# Tuning a nanobody against a DUF4296 protein

The target is a DUF4296 domain-containing protein from Protochlamydia, and the sequence used here may represent one domain of it. The nanobody's site is almost entirely helical and mixes hydrophobic side chains with charged and polar ones.

Target sequence: MNRYRHVFFLIGCFLFLTSCGPKSLEDYKEEGKGITRSLIQELREIRNRDQLLASTSLLQKRFDQLVFVMIGAREFQYKYPNMESHELTLADHELSDKLRIELNRIYHIEGAKQIIEKCQEMALNRLDACEKKLSK

Starting nanobody: QVQLVESGGGVVQPGRSLRLSCAASGFSVSTYDMGWYRQAPGKQRELVAYISGLFNSIRYADSVKGRFTISRDNSKNTMYLQMNSLKPEDTAVYYCARPPFGSDEAAYWGQGTQVTVSS

A model of the two together, with the target as the first chain:
């Protein structure tokens, strides 16, 4: 898991409304885990191609949410480069493994490769745009 | 346009090291799930090393743990596989790939680079 994006609104008249205390990379990690748990539950309901096709809007939403978190985390790390990412816990590894198992299972459904990649396309394009912006 | 180009393969003696490179274009290597895969003659393609963007986690095949190291260099947009203590059974065509996000089942493949470990 890399990062999450965080959208900061320019609120010129409310400097104190933007928290002066930093969100930590842990906060982004916890939000990403929540979205991941929801995604895992939804993936477990997909057992065949018809069910996969019926779920594409939901899957796209979940990938968009995950990339939103990753972009926030990237922007946070850019802003606070001295803040270290904490090591993955046993629970973090278990959650990652669960997602991988479900996605790999679904990937073997006929035609799923193209369907899943399509569900991720717009999210990944936004992540690419973020990386290009931050690398300047 | 997503492109992946592997390099750094060759013929080496057992016990030696090689460093494979995967130059990426069209996306950033630092934030996407990526992996190294290999296919030995007559065998199915297998995952060798995988780095997850979402969980910042690294996974290795049991057969290469402790010998191989995956890494990324954002400034060169390149992923690496450092292969130490090479054995004849590491002989294969090595591919880098970008699987679907959250999966290690690769979707896009490079052309591959041959690694041959023989006396």
């Amino acid at each position: 898991m890399n990062r999450y994006r965080h959208v900061f609104f320019l609120i010129g008249c409310f400097l104190f409304l933007t928290s002066c205390g930093p969100k930590s990379l842990e906060d982004y990690k916890e939000e990403g885990k929540g979205i991941t748990r929801s995604l895992i539950q939804e993936l477990r309901e997909i057992r065949n191609r018809d069910q996969l096709l019926a779920s594409t809007s939901l899957l796209q939403k979940r990938f968009d949410q995950l990339v939103f978190v990753m972009i926030g985390a990237r922007e946070f790390q850019y802003k606070y480069p001295n803040m270290e990412s904490h090591e993955l816990t046993l629970a973090d590894h278990e959650l990652s493994d669960k997602l991988r198992i479900e996605l790999n299972r679904i990937y073997h459904i006929e035609g799923a490769k193209q369907i899943i990649e399509k569900c991720q396309e717009m999210a990944l394009n936004r992540l690419d745009a973020c990386e290009k912006k931050l690398s300047k | 346009q997503v492109q992946l180009v592997e390099s750094g393969g060759g013929v080496v003696q057992p016990g030696r090291s090689l460093r494979l490179s995967c130059a990426a274009s069209g996306f950033s290597v630092s934030t996407y799930d990526m992996g190294w895969y290999r296919q030995a003659p007559g065998k199915q393609r297998e995952l060798v090393a995988y780095i997850s963007g979402l969980f910042n986690s690294i996974r290795y095949a049991d057969s290469v743990k402790g010998r191989f190291t995956i890494s990324r260099d954002n400034s060169k947009n390149t992923m690496y596989l450092q292969m130490n203590s090479l054995k004849p059974e590491d002989t294969a065509v090595y591919y880098c790939a970008r699987p679907p996000f959250g999966s290690d089942e690769a979707a896009y493949w490079g052309q591959g680079t041959q690694v041959t470990v023989s006396s």

Every structure and binding outcome described here comes from computation, not experiment. Residues are numbered sequentially along each chain, not by an antibody scheme. Each variant makes one substitution in the incumbent, the best binder so far, and is compared with it.

## The CDR2 and CDR3 loops

Changing G to R at position 53 leaves predicted affinity about the same. The CDR2 glycine only grazes target M70, whereas arginine packs against it and forms a salt bridge with target E131. Binder T31 also gains a hydrogen bond to target D128. However, binder S30 loses its hydrogen bond to target E131 and binder L54 leaves target M70, so gains and losses may cancel. The incumbent keeps glycine.

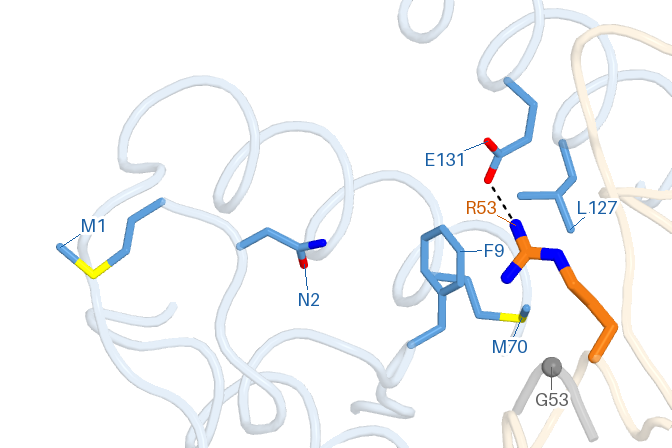
G to R at position 53, with the old residue in gray, the new in orange and target residues, including M70, L127 and E131, in blue. The close-ups each come from a single predicted structure, whose polar contacts are dashed; the description keeps to bonds found in a majority of the models.

With D to R at position 104, predicted affinity is lower. This CDR3 aspartate forms a salt bridge with target R100 and hydrogen bonds with target N104. The variant cannot be placed reliably, but a positive side chain facing the target's arginine is a plausible cause.

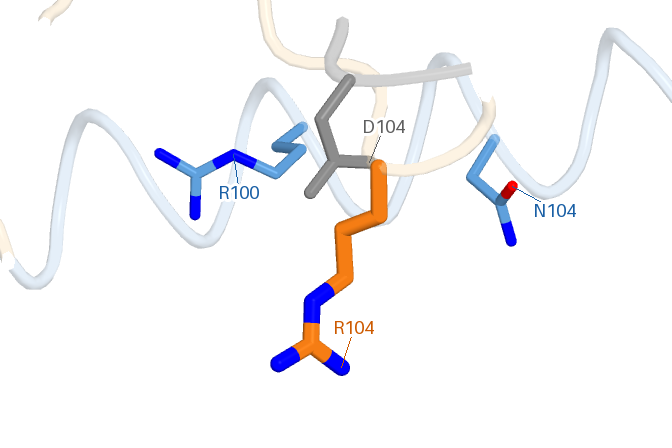
D to R at position 104, beside target R100 and N104.

Substituting R to L at position 98 lowers predicted affinity. The arginine, at the base of CDR3, has no consistent partner on the target, and the variant yields no dependable complex. Contacts therefore do not explain the loss, although the arginine might support the loop's shape.

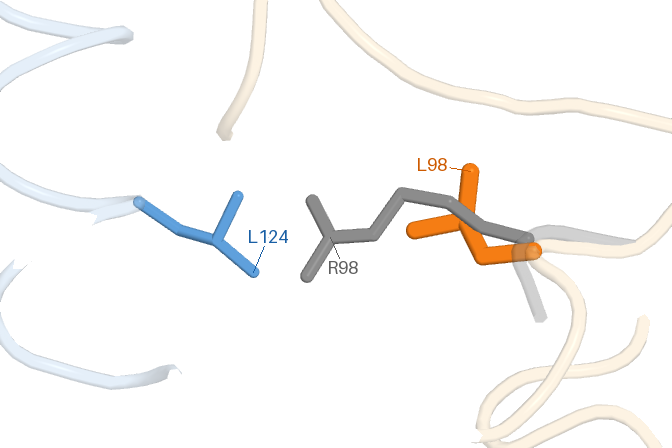
R to L at position 98 near target L124, with the variant overlaid on the earlier pose.

The variant with F to V at position 55 has lower predicted affinity. In CDR2, the phenylalanine ring rests against target T36 and S96. With valine the binder's placement becomes uncertain, perhaps because a short, branched side chain cannot span the same surface.

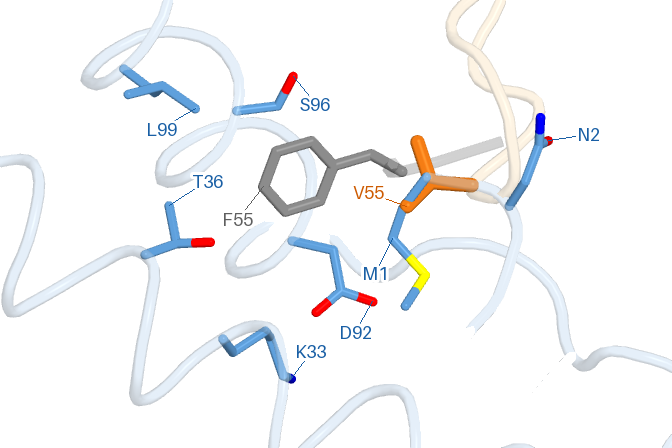
F to V at position 55, overlaid on the earlier pose, with target K33, T36, S96 and L99.

## CDR1 and the neighboring CDR2 surface

Predicted affinity is essentially unchanged by S to E at position 30. The CDR1 serine hydrogen-bonds to target E131 and, through the backbone, to target R74, while glutamate merely brushes target Q77. New contacts elsewhere may compensate, including a hydrogen bond from binder T31 to target E131 and a salt bridge from binder R98 to target D128. Serine stays.

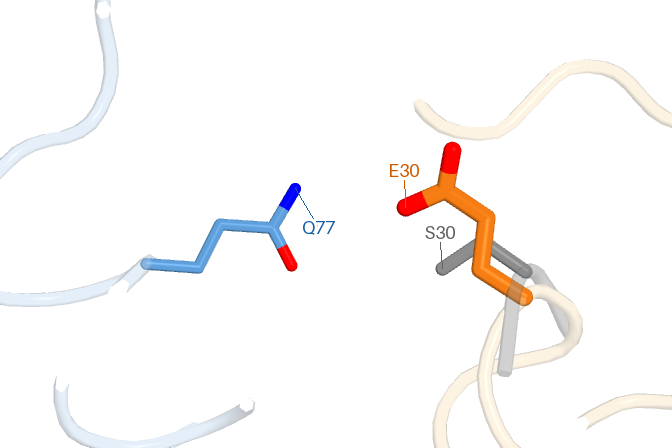
S to E at position 30 near target Q77, with the old binder overlaid on the new pose.

For S to R at position 52, predicted affinity falls. This CDR2 serine makes no persistent target contact, and the variant has no trustworthy pose to interpret. Arginine may be too bulky here, but that is conjecture. The starting design remains the incumbent.

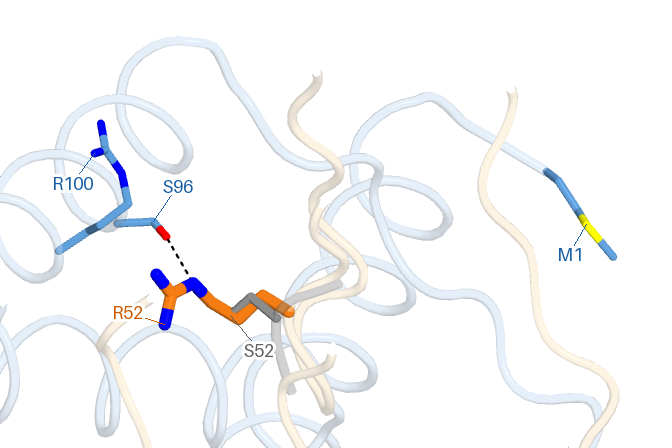
S to R at position 52, with target S96 and R100.

## The middle of CDR3

Changing P to N at position 100 raises predicted affinity, and this variant becomes the incumbent. Proline packs against target Y107, whereas asparagine makes only glancing contact with target Y107, E117, Q120 and L124. The binder shifts, and CDR1 rearranges: binder S28 and T31 gain hydrogen bonds to target E131 as binder S30 loses its own, and binder Y32 bonds to the backbone of target L127. Since proline restricts the backbone, the benefit may come from letting the loop settle differently.

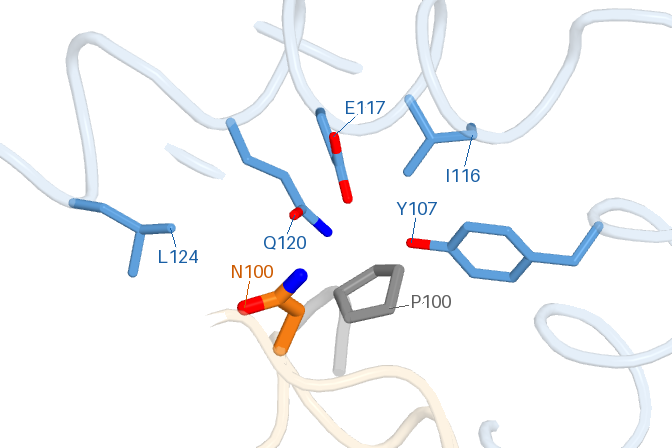
P to N at position 100, among target Y107, E117, Q120 and L124.

Predicted affinity is lower with F to T at position 101. In the incumbent, the ring lies against target F63, V67, Q120 and L124, a largely hydrophobic patch. Threonine retains only the Q120 contact, and the pose shifts. A small polar side chain probably leaves this patch poorly covered, and phenylalanine is kept.

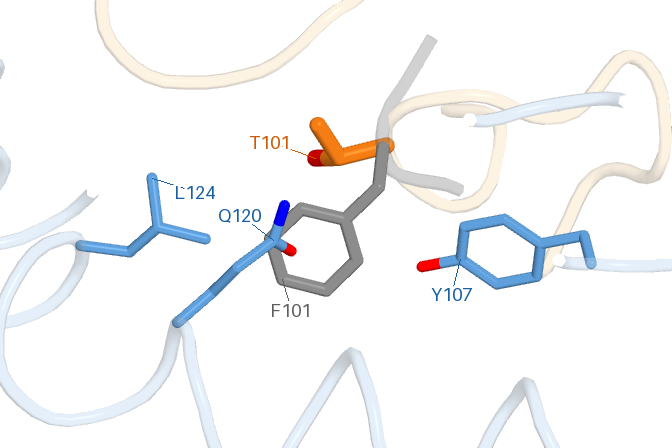
F to T at position 101 with target Y107, Q120 and L124, the old binder overlaid on the new pose.

## The CDR2 aromatic contact

Substituting F to Y at position 55 makes little difference to predicted affinity. The phenylalanine now sits against target G32 and K33. Tyrosine preserves that packing, reaches target K29 and hydrogen-bonds to target T36 and the G32 backbone, while binder Y32 loses contacts with target L127 and E131. Read alongside the valine result, this suggests that the ring matters more than an added hydroxyl. The incumbent stands.

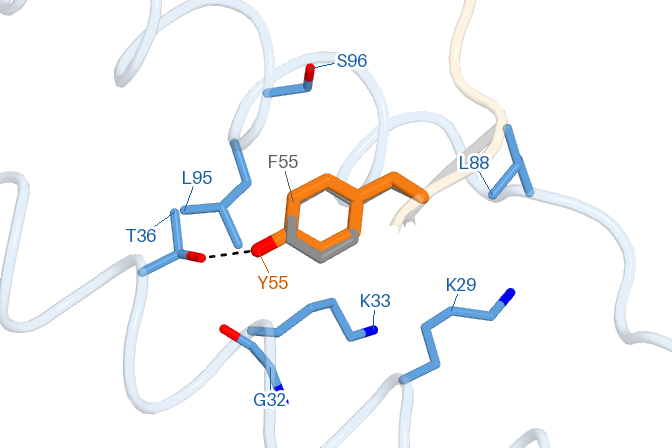
F to Y at position 55, with target K29, G32, K33 and T36.

## Around target R100 and N104

The substitution D to S at position 104 gives lower predicted affinity. Serine keeps the hydrogen bonds to target N104 and packs against target R100, so local contacts reveal little damage, although binder S28 and Y32 lose hydrogen bonds in CDR1. Both serine and arginine remove a negative charge near target R100, which may explain both losses, even though this incumbent shows no salt bridge there. Aspartate is retained.

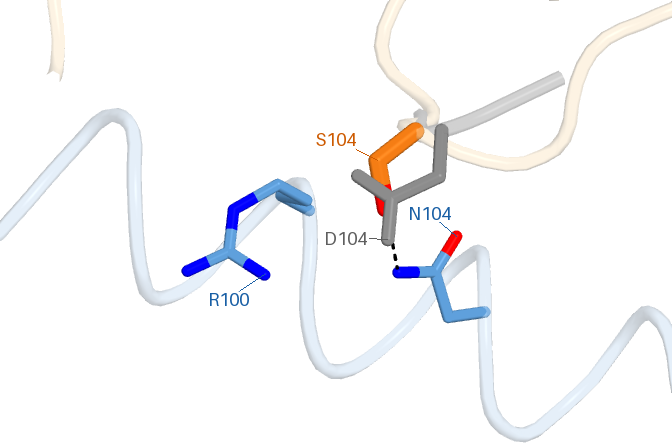
D to S at position 104, beside target R100 and N104.

With R to Y at position 59, predicted affinity is higher, and the substitution is carried forward. Both side chains pack against target R100, but the binder's arginine brings a like charge close to it. Tyrosine offers a broad, neutral surface instead. No other contact changes, so relief of repulsion is the likely reason.

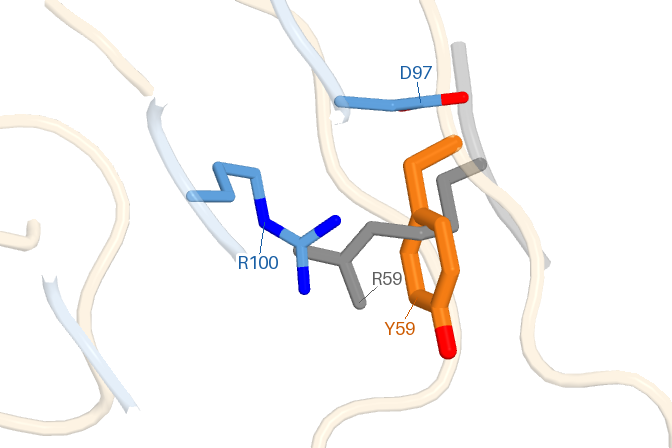
R to Y at position 59, with target D97 and R100.

Predicted affinity rises with P to L at position 99, giving a new incumbent. Proline has no stable target contact, and leucine only skims target R100. The larger changes are indirect: binder D33 gains a salt bridge and binder Y50 a hydrogen bond to that arginine, while binder Y59 ceases to pack on it. Leucine may reshape CDR3 so that other residues engage the target better.

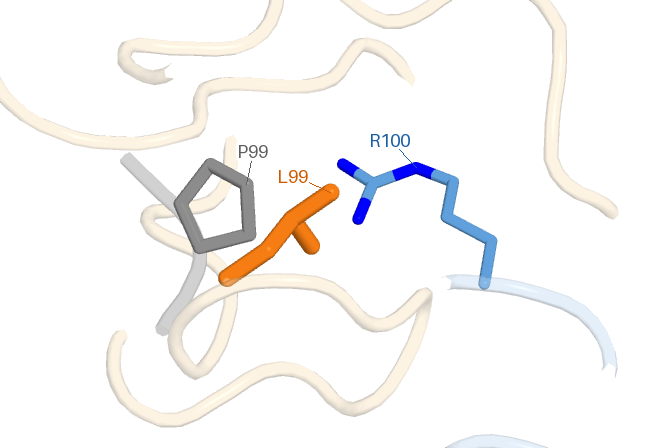
P to L at position 99, near target R100.

Changing S to G at position 103 makes predicted affinity far lower. Serine packs against target Y107 and makes a backbone hydrogen bond to target R100, while glycine scarcely meets either. Binder N100 also loses the hydrogen bonds it makes in this incumbent to target Y107 and E117. Glycine's flexibility may loosen this whole stretch of CDR3, and serine stays.

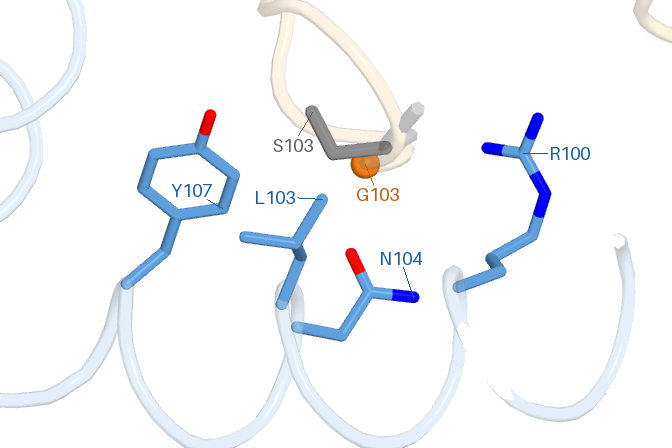
S to G at position 103, with target R100, N104 and Y107.

## The surface at target M70

The variant with G to T at position 53 has higher predicted affinity and replaces the incumbent. Threonine turns a marginal contact with target M70 into packing, and binder L54 gains contact with target L66, although binder E105 loses a salt bridge to target K113. Arginine also reaches target M70, with no net benefit, so a compact side chain may fit better. The comparison is imperfect because the two substitutions are made in different incumbents.

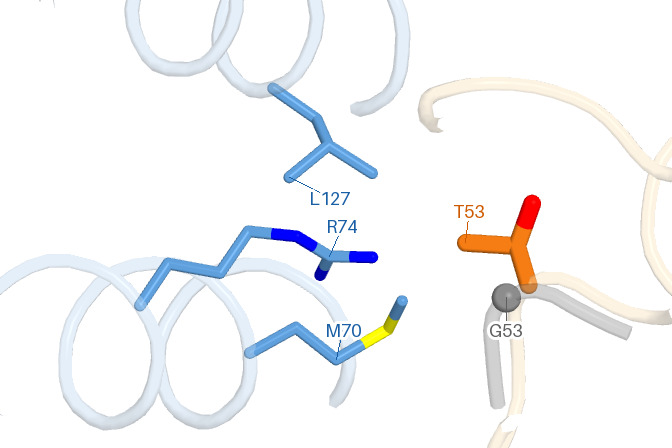
G to T at position 53, with target M70, R74 and L127.

## Polar surfaces facing CDR3 and CDR1

Predicted affinity drops sharply with E to D at position 105. Glutamate lies against target Y107 and K113. Aspartate, one methylene shorter, forms a salt bridge with the lysine but loses the tyrosine, and binder F55 moves off target K29, G32 and K33. Reach appears to matter in a way that charge alone cannot replace, and glutamate is kept.

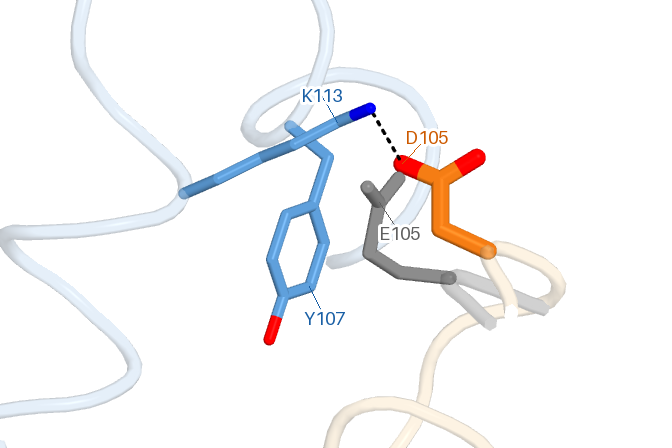
E to D at position 105, beside target Y107 and K113.

Substituting T to I at position 31 results in much lower predicted affinity. Threonine packs against target L127 and D128 and hydrogen-bonds to the latter. Isoleucine packs against target L127 and E131 but has no hydroxyl, and binder S28 also loses its backbone hydrogen bond to target D128. This acidic surface probably favors a hydrogen bond donor, which the incumbent retains.

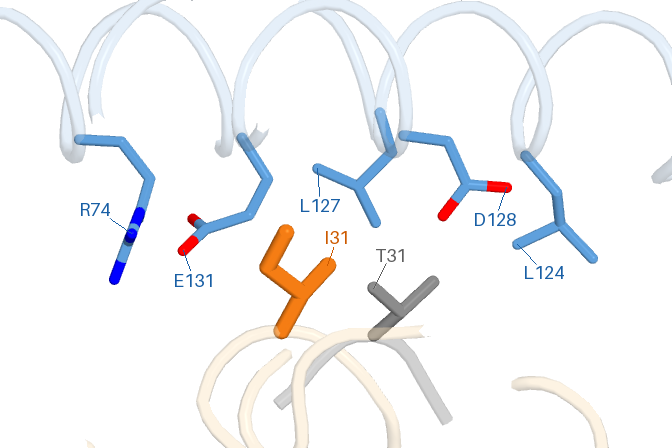
T to I at position 31, with target L127, D128 and E131.

For L to Q at position 99, predicted affinity is lower. Glutamine hydrogen-bonds to target R100, which leucine hardly reaches, but CDR1 rearranges. Binder S28 and T31 lose their hydrogen bonds to target D128, while binder T31 gains one to target E131 and binder Y32 one to target D128. As with the replacement of proline, this position seems to act mainly through contacts elsewhere. Leucine stays.

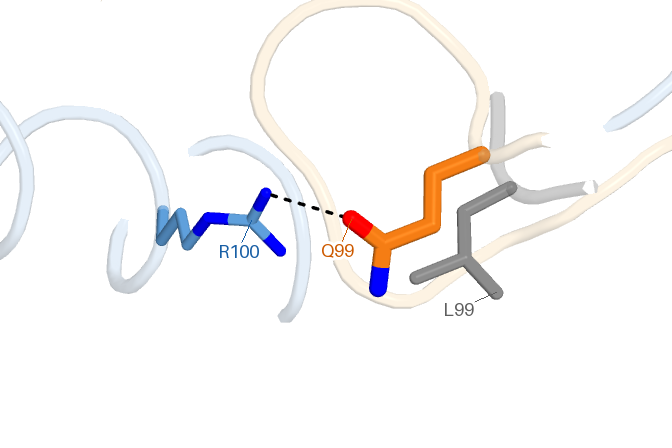
L to Q at position 99, near target R100.

## The whole interface

The best design combines G to T at position 53, R to Y at position 59, P to L at position 99 and P to N at position 100. Its predicted affinity is far higher than that of the start, and its interface is modelled with confidence.

Final nanobody: QVQLVESGGGVVQPGRSLRLSCAASGFSVSTYDMGWYRQAPGKQRELVAYISTLFNSIYYADSVKGRFTISRDNSKNTMYLQMNSLKPEDTAVYYCARLNFGSDEAAYWGQGTQVTVSS

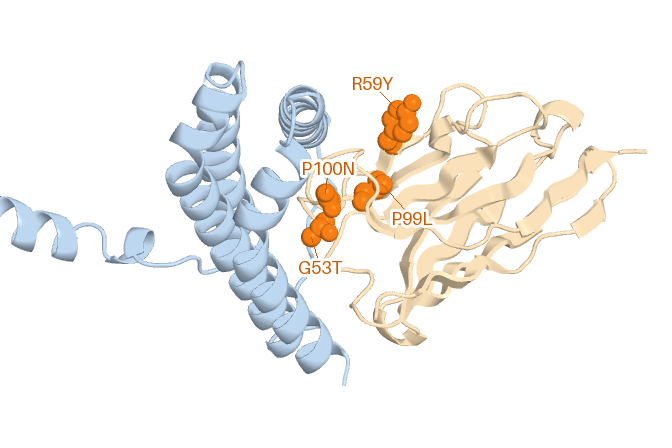
The final complex, with the target in pale blue, the binder in pale orange and side chains that differ from the start as orange spheres.

The predictions favor a binder whose CDR3 carries much of the interface. Aromatic F101 covers the hydrophobic patch of target F63, L66, M70 and L124, and the binder's polar N100 bonds to target Y107 and E117. Binder S103 and acidic D104 engage the region of target R100 and N104, while a full-length glutamate at 105 spans target Y107 and K113. Leucine is preferred at 99 despite little direct contact.

Beyond CDR3, the models favor acidic or neutral partners around target R100, such as binder D33, Y50 and Y59. They also favor a hydroxyl at binder position 31 for target D128, a compact threonine at 53 for target M70, and an aromatic ring at 55.

The changes they disfavor are positive charge facing target R100, small replacements for the rings at 55 and 101, isoleucine at 31, proline at 99 or 100, glycine at 103 and a shorter acid at 105. Binder S52 and R98 are best kept, although neither has a steady target contact. An added hydrogen bond or salt bridge does not by itself raise predicted affinity, so each should be weighed against what the rest of the interface gives up.